# Mutating a nanobody against ribosomal protein bS16

The target is the bacterial small ribosomal subunit protein bS16.

Target sequence: MSVKIRLKRMGSKKRPFYRMVVADERAPRDGRYIEEIGYYNPLTKDLKLDNEKAQSWIGNGAQPTDTARALLKKSGAIN

Starting nanobody, numbered sequentially along the chain: QVQLQESGGGLVQPGGSLRLSCAASGFTGDIYVESWVRQAPGEGREWVSVIRAEDDGTYYVDSVKGRFTIARDNVKNTLYLLMDSLKSDDTAVYYCAKGVRESSGKYTFYWGQGTQVTVSS

Folding the sequences together gives this model.
């Protein structure tokens, strides 16, 4: 049974805005989530992630998706 | 010293009900998430239900939605899981797990020892 750290789209098609969330692997991408890590605005490049919270969830078995992993590396949460 | 103690598990027939309790003590940081996690034999852990401190929002895994209710009693410092309409697939050890933001800024998960729930026809 896998819990993921992934991006949840909150904005519109032309103005995307993402929250990084912890969610069950089987949940729809933009559906219910367990916990929130932070956000990313690709238009402004504004990235705000709680690195310590992310590390704690990973230590308890959460697996980042490839896109979430890239942002977590950029934020310094992981190597 | 942080302690989480689950209780209320047991053997129940399909369709039955149980209430799990998690008594908590010794916390000095801010609890940011309170949850029930279950593990069936030979399987990985499954996050069953969560209360988020940020917005008091609740989460339920799809397989229990409509049957289980998570509740918190802040006076007794106790987290509950009310389980109705139990099925054999609900058989597992149920753990109380709480995420805490320590005063240092470090995030720590605390886990109880678990309580066994067995649903047997």
């Amino acid at each position: 049974m896998s819990v993921k750290i992934r991006l949840k789209r909150m904005g519109s098609k032309k103005r995307p805005f993402y929250r990084m969330v912890v969610a069950d692997e089987r949940a729809p991408r933009d559906g219910r989530y367990i916990e929130e890590i932070g956000y990313y605005n690709p238009l402004t490049k504004d990235l705000k992630l709680d690195n310590e919270k992310a590390q704690s969830w990973i230590g308890n078995g959460a697996q980042p998706t490839d896109t979430a992993r890239a942002l977590l590396k950029k934020s310094g949460a992981i190597n | 010293q942080v302690q989480l103690q689950e209780s209320g598990g047991g053997l129940v027939q399909p369709g039955g009900s149980l209430r799990l309790s998690c008594a908590a003590s010794g916390f000095t940081g801010d609890i940011y998430v309170e949850s029930w996690v279950r593990q069936a034999p030979g399987e990985g852990r499954e996050w069953v239900s969560v209360i988020r401190a940020e917005d008091d929002g609740t989460y339920y895994v799809d397989s229990v939605k409509g049957r289980f209710t998570i509740a918190r009693d802040n006076v007794k410092n106790t987290l509950y899981l009310l389980m109705d309409s139990l099925k054999s697939d609900d058989t597992a050890v149920y753990y109380c797990a709480k995420g805490v933001r320590e005063s240092s800024g470090k995030y720590t998960f605390y886990w109880g020892q678990g309580t066994q729930v067995t649903v047997s026809s």

Every structure and outcome here is a computed prediction, and none is a measurement.

## Step 1: Y107D+F109Q

Versus the parent sequence, here the starting design, Y107D+F109Q is predicted to bind far worse. In the parent's CDR3, Tyr107 hydrogen-bonds to target Asp50 and lies against Asp50, Glu52 and Lys53, while Phe109 rests on target Trp57 and Asn60. The variant has no reliable pose. Losing both rings plausibly uncovers the target's helical surface, and the new aspartate may be repelled by the acidic residues there.

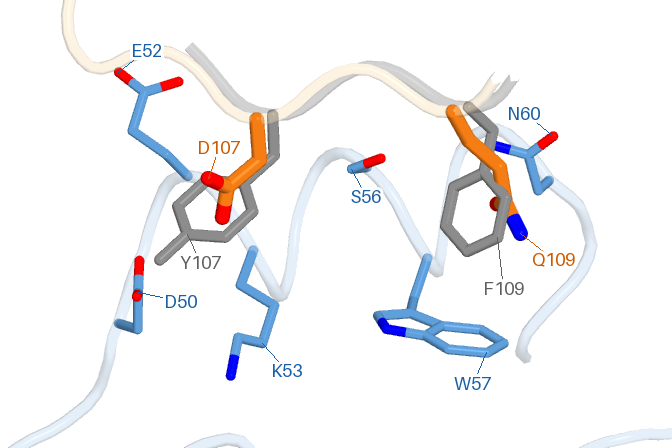
Y107D+F109Q is overlaid on the parent's pose, with old side chains gray, new ones orange, and target Asp50, Glu52, Lys53, Ser56, Trp57 and Asn60 blue. Each close-up shows one of several predicted models, with close polar atoms joined by dashes; some don't hold up in repeat predictions, and the text doesn't count them.

## Step 2: G105L+Y107N

In this step, G105L+Y107N is predicted to render the binder much less sticky toward the target. Binder Gly105 only grazes target Glu52, whereas Tyr107 supplies both packing and hydrogen bonding. Asparagine is polar but probably too short to replace the tyrosine, and leucine may restrict the CDR3 loop. The variant cannot be placed with confidence, and the two effects cannot be separated.

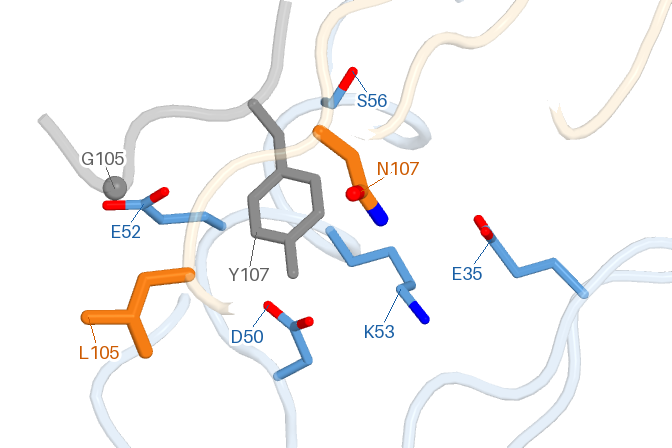
G105L+Y107N is shown with target Glu35, Asp50, Glu52, Lys53 and Ser56.

## Step 3: R52G+Y107F

Next to the parent sequence, the R52G+Y107F variant is expected to bind the target worse. Binder Arg52, in CDR2, leans on target Tyr33 and hydrogen-bonds to its backbone, and glycine has no side chain to do either. Phenylalanine keeps the ring of binder Tyr107 but lacks a hydroxyl to offer target Asp50. The new pose is uncertain, and either loss could be responsible.

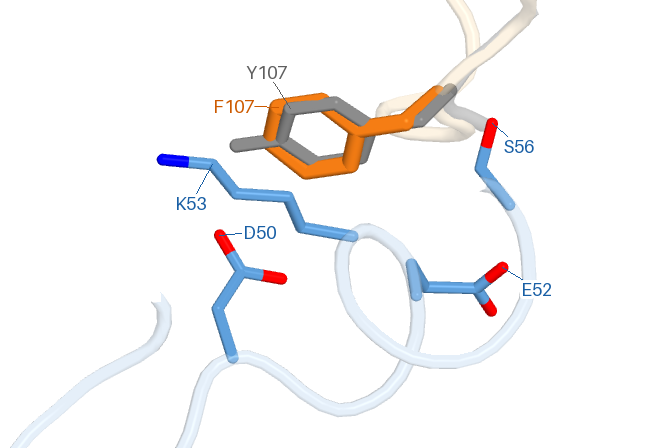
Y107F is overlaid on the parent's pose beside target Asp50, Glu52, Lys53 and Ser56.

## Step 4: V50L

The V50L variant is predicted to bind far less strongly. Binder Val50, in CDR2, sits against Ile34 on a target strand. Leucine is also hydrophobic, but it is longer and branches farther from the backbone, and with it no dependable pose emerges. This single mutation suggests a snug site where shape matters as well as hydrophobicity.

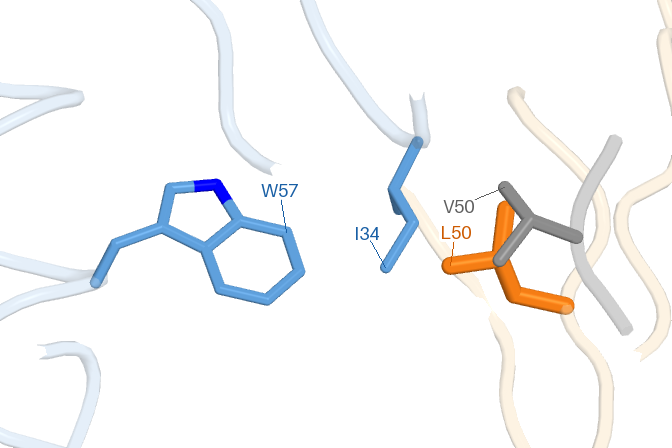
V50L is shown with target Ile34 and Trp57.

## Step 5: V50L+Y59M

Computed against the parent sequence, V50L+Y59M is negative for binding. Binder Tyr59, also in CDR2, covers target Tyr33 and shares target Ile34 with Val50. Flexible methionine might partly accommodate the leucine, since the setback is smaller than with V50L alone, but there is no trustworthy pose to confirm this. The starting design remains the parent.

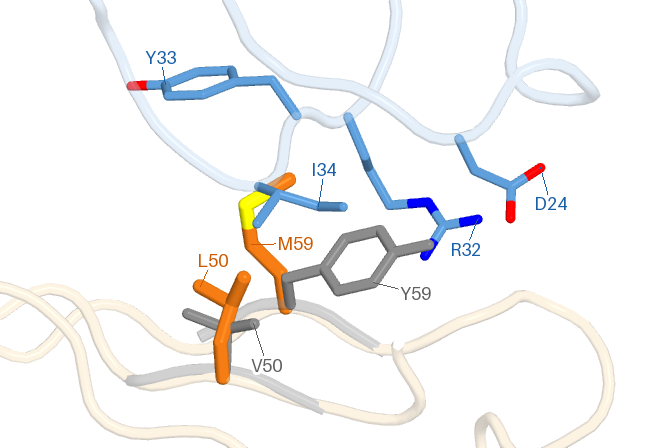
V50L+Y59M is overlaid on the parent's pose near target Asp24, Arg32, Tyr33 and Ile34.

## Step 6: G99L+S104D

Versus the parent sequence, G99L+S104D is predicted to bind better. In CDR3, Gly99 has no stable contact with the target, whereas Leu99 reaches target Trp57. Binder position 104 finds no lasting partner as either serine or aspartate. Added nonpolar contact with the indole ring is the likeliest explanation, although the leucine is not tested alone. Elsewhere, binder Asp62 loses its salt bridge to target Arg32. Both mutations are carried forward.

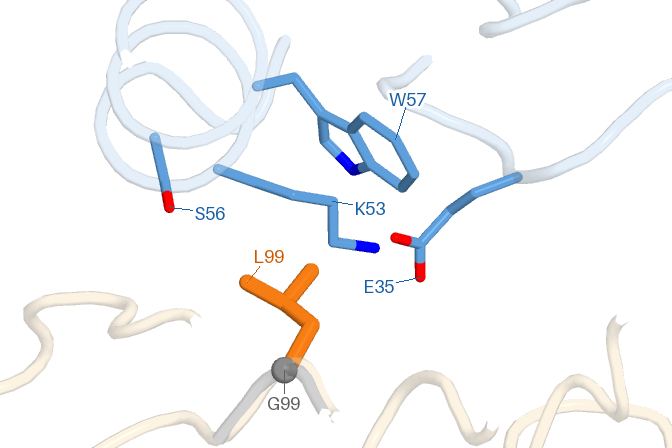
G99L is shown with target Glu35, Lys53, Ser56 and Trp57.

## Step 7: Y32W+V33L

In this step, Y32W+V33L renders the modelled binder stickier toward the target. In CDR1, Tyr32 only brushes target Glu35 and Lys53, while Trp32 hydrogen-bonds to the first and lies against the second. Binder Leu33 touches target Glu35 as valine does. The indole's NH donor and broad face seem well suited to this site, though either mutation may contribute. Binder Leu99 loosens from target Trp57. Both mutations join the parent sequence.

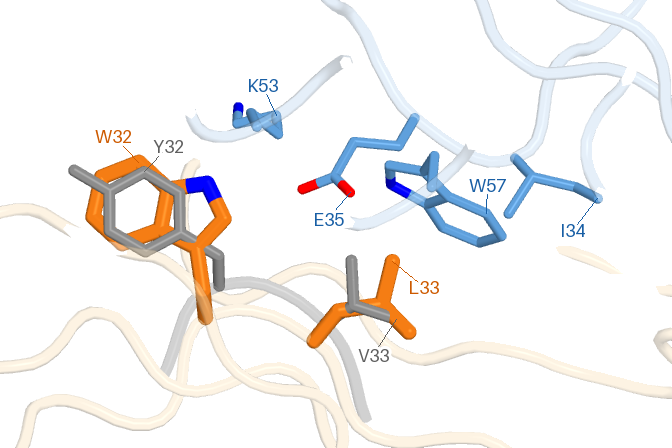
Y32W+V33L is shown with target Ile34, Glu35, Lys53 and Trp57.

## Step 8: Y59I+Y107W

Next to the parent sequence, the Y59I+Y107W variant is predicted to bind the target far worse. Isoleucine removes the flat ring that binder Tyr59 lays on target Tyr33 and Ile34. Tryptophan keeps binder position 107 aromatic, but it is bulkier and may not reproduce the hydrogen bond to target Asp50. Without a reliable pose, both explanations remain tentative.

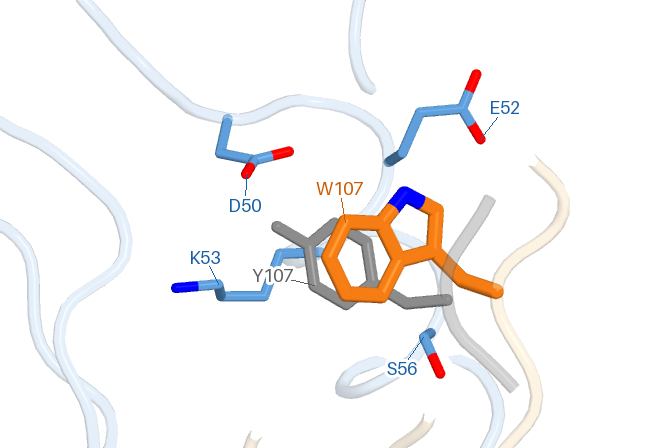
Y107W is overlaid on the parent's pose beside target Asp50, Glu52, Lys53 and Ser56.

## Step 9: R52G+Y59A

The R52G+Y59A variant is expected to bind much less strongly. In the parent, Arg52 hydrogen-bonds to the backbone of target Tyr33 and Ile34, and Tyr59 rests on the same two residues. Truncating both side chains presumably strips CDR2 of much of its hold on this segment, and no convincing bound arrangement is found.

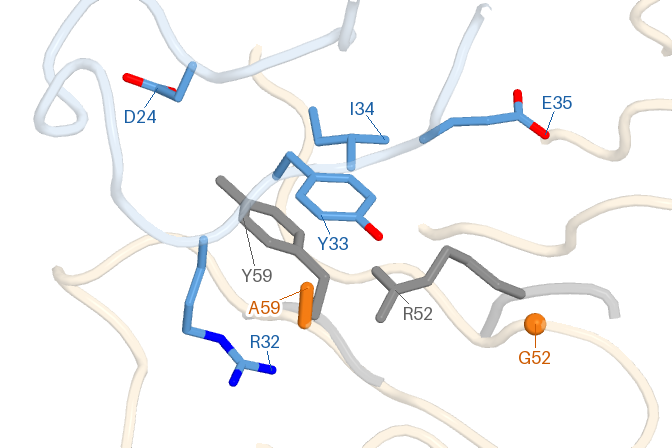
R52G+Y59A is overlaid on the parent's pose near target Asp24, Arg32, Tyr33, Ile34 and Glu35.

## Step 10: L99G+G105D

Computed against the parent sequence, L99G+G105D is negative for binding. Binder Leu99 lightly touches target Glu35, Lys53, Ser56 and Trp57, and glycine maintains no contact there. Binder Asp105 puts a negative charge near target Glu52, which the parent's glycine merely skims. Among other shifts, binder Arg52 loses its hydrogen bond to the backbone of target Tyr33. Repulsion and lost contact may both contribute.

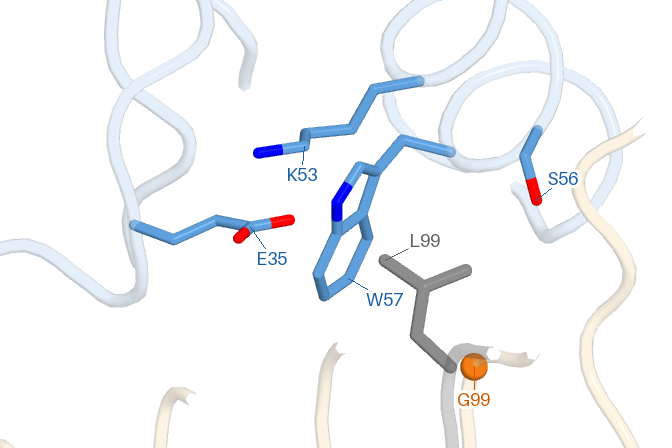
L99G is shown with target Glu35, Lys53, Ser56 and Trp57.

## Step 11: R101K

Versus the parent sequence, R101K is predicted to bind about equally well. Neither arginine nor lysine at this CDR3 position engages the target consistently, and the charge is conserved, which probably explains the tolerance. A backbone hydrogen bond from binder Thr58 to target Arg32 disappears without evident cost. The mutation is not retained.

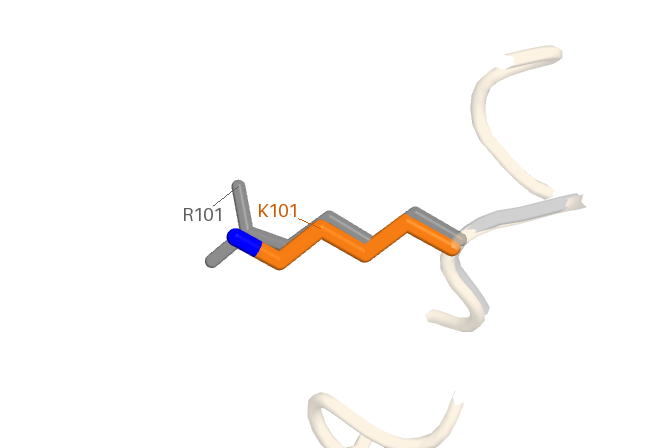
R101K is shown with no target residue close enough to be drawn.

## Step 12: Y59R+Y107F

In this step, Y59R+Y107F is predicted to make the binder far less sticky toward the target. Binder position 107 again loses the hydroxyl it offers target Asp50. At binder position 59, a flexible cation replaces the ring over target Tyr33 and Ile34, and nearby target Arg32 may repel it. The pose is too uncertain to show which change matters more.

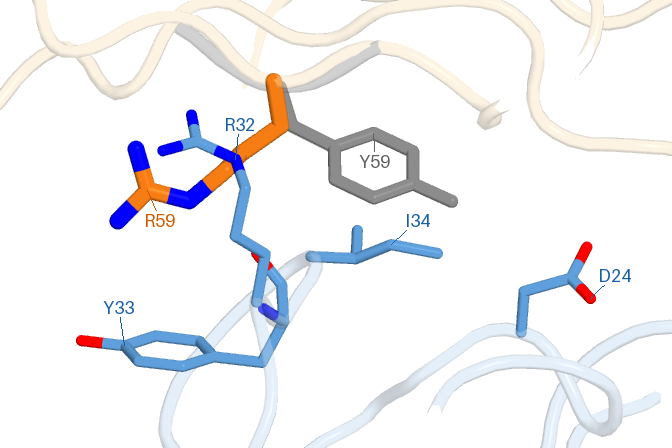
Y59R is overlaid on the parent's pose near target Asp24, Arg32, Tyr33 and Ile34.

## Step 13: L33K+K106Y

Next to the parent sequence, the L33K+K106Y variant is computed to bind the target far worse. Binder Leu33 rests against target Glu35, and Lys106, in CDR3, makes glancing contact with target Glu52. These contacts do not explain so large a loss, since a lysine beside Glu35 looks complementary. The variant has no dependable pose, and neither mutation can be singled out.

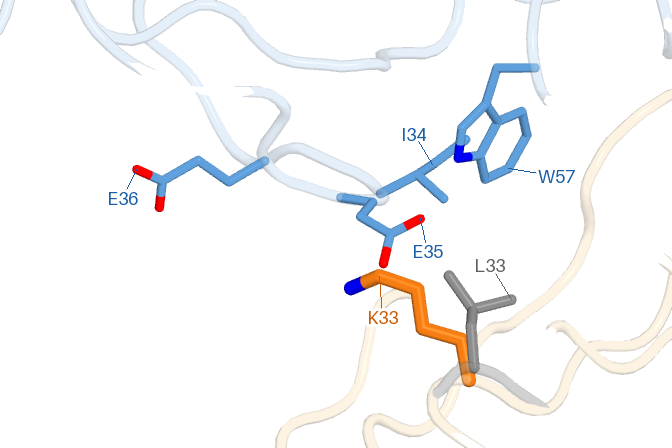
L33K is overlaid on the parent's pose near target Ile34, Glu35, Glu36 and Trp57.

## Step 14: L33R

The L33R variant is predicted to bind more strongly. Where leucine simply touches target Glu35, binder Arg33 forms a salt bridge with it and hydrogen-bonds to the backbone of target Ile34. The gain likely comes from the guanidinium group, whose several donors can serve a carboxylate and a backbone carbonyl together. Lysine is less able to do this, although K106Y clouds the comparison with step 13.

Elsewhere, binder Asp62 regains its salt bridge to target Arg32 and Leu99 settles back on target Trp57, while binder Tyr59 and Tyr107 give up some packing. L33R enters the parent sequence.

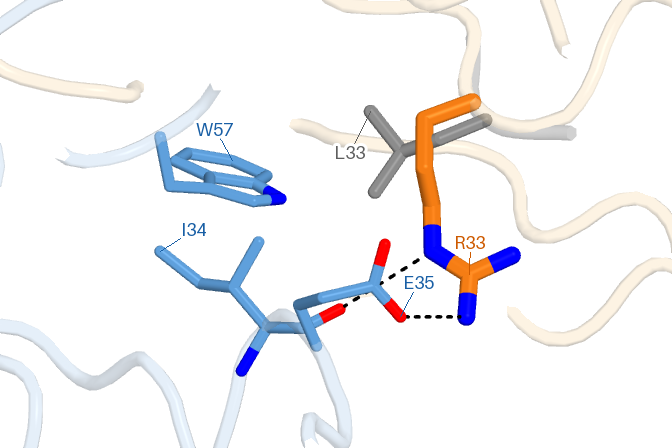
L33R is shown with target Ile34, Glu35 and Trp57.

## Step 15: A53S+R101K

Computed against the parent sequence, A53S+R101K is roughly flat for binding. Binder positions 53, in CDR2, and 101, in CDR3, have no persistent target contact before or after these conservative exchanges. Framework Arg45 gains a backbone hydrogen bond to target Ser2, with no clear benefit. The parent stays as it is.

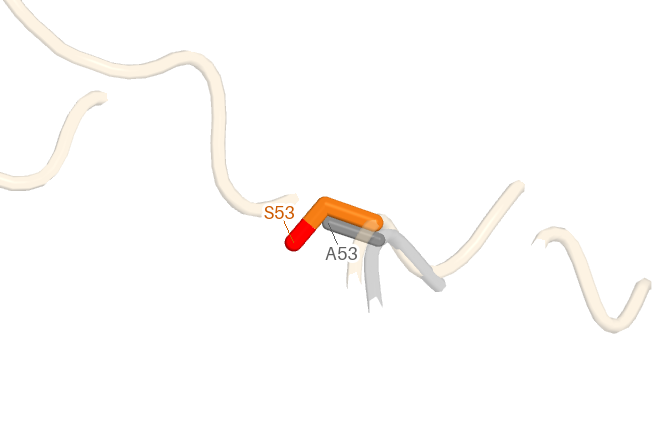
A53S is shown with no target residue close enough to be drawn.

## Step 16: R33T

Versus the parent sequence, R33T is predicted to bind worse. Binder Thr33 hydrogen-bonds to target Glu35, but both the salt bridge and the bond to the backbone of target Ile34 are gone. Renewed packing by binder Arg52 and Tyr107 apparently does not compensate. A short, neutral donor thus seems unable to match arginine's reach and charge, and Arg33 stays.

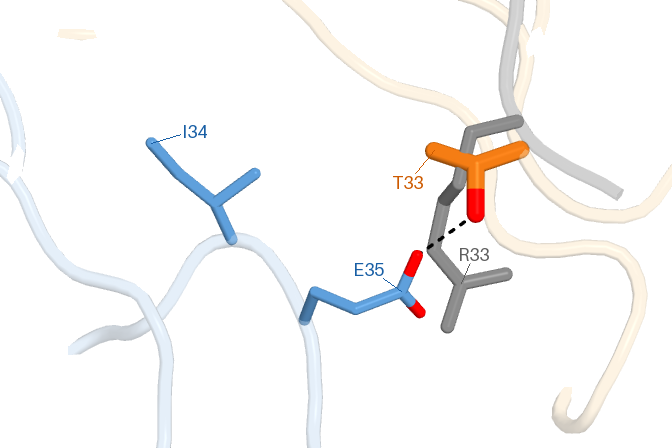
R33T is shown with target Ile34 and Glu35.

## The resulting design

The best design is that of step 14. It carries Y32W+V33R+G99L+S104D relative to the start, has a confidently modelled interface, and is predicted to bind far better than the starting nanobody.

Final sequence: QVQLQESGGGLVQPGGSLRLSCAASGFTGDIWRESWVRQAPGEGREWVSVIRAEDDGTYYVDSVKGRFTIARDNVKNTLYLLMDSLKSDDTAVYYCAKLVRESDGKYTFYWGQGTQVTVSS

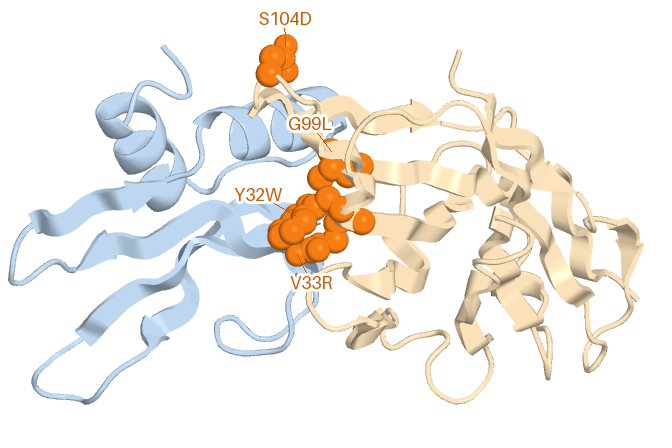
The final complex is shown with the target pale blue, the binder pale orange, and the side chains that differ from the start as orange spheres.

## What bS16 wants from a binder

At the target strand bearing Ile34 and Glu35, the predictions favor hydrogen-bond donors around a close hydrophobic fit. Arginine at binder position 33 has the clearest support, accompanied by Trp32 against target Glu35 and Arg52 along the target backbone. Target Ile34 is covered by the binder's compact Val50 and aromatic Trp47 and Tyr59.

Along the target's helical surface, they favor rings and nonpolar bulk: binder Tyr107 across target Glu52 and Lys53 with a hydrogen bond to Asp50, and binder Phe109 and Leu99 on target Trp57. Most of this evidence comes from paired mutations. Framework salt bridges from Glu46 to target Arg26 and from Asp62 to target Arg32 also feature in the modelled interface, but are untested.

The predictions argue against leucine at binder position 50, threonine in place of Arg33, and possibly an acidic residue near target Glu52. They also discourage replacing binder Arg52, Tyr59, Tyr107 or Phe109, since every variant that does so fares worse, even when position 107 stays aromatic. Conservative changes at binder positions 53 and 101 appear tolerated but offer no predicted gain.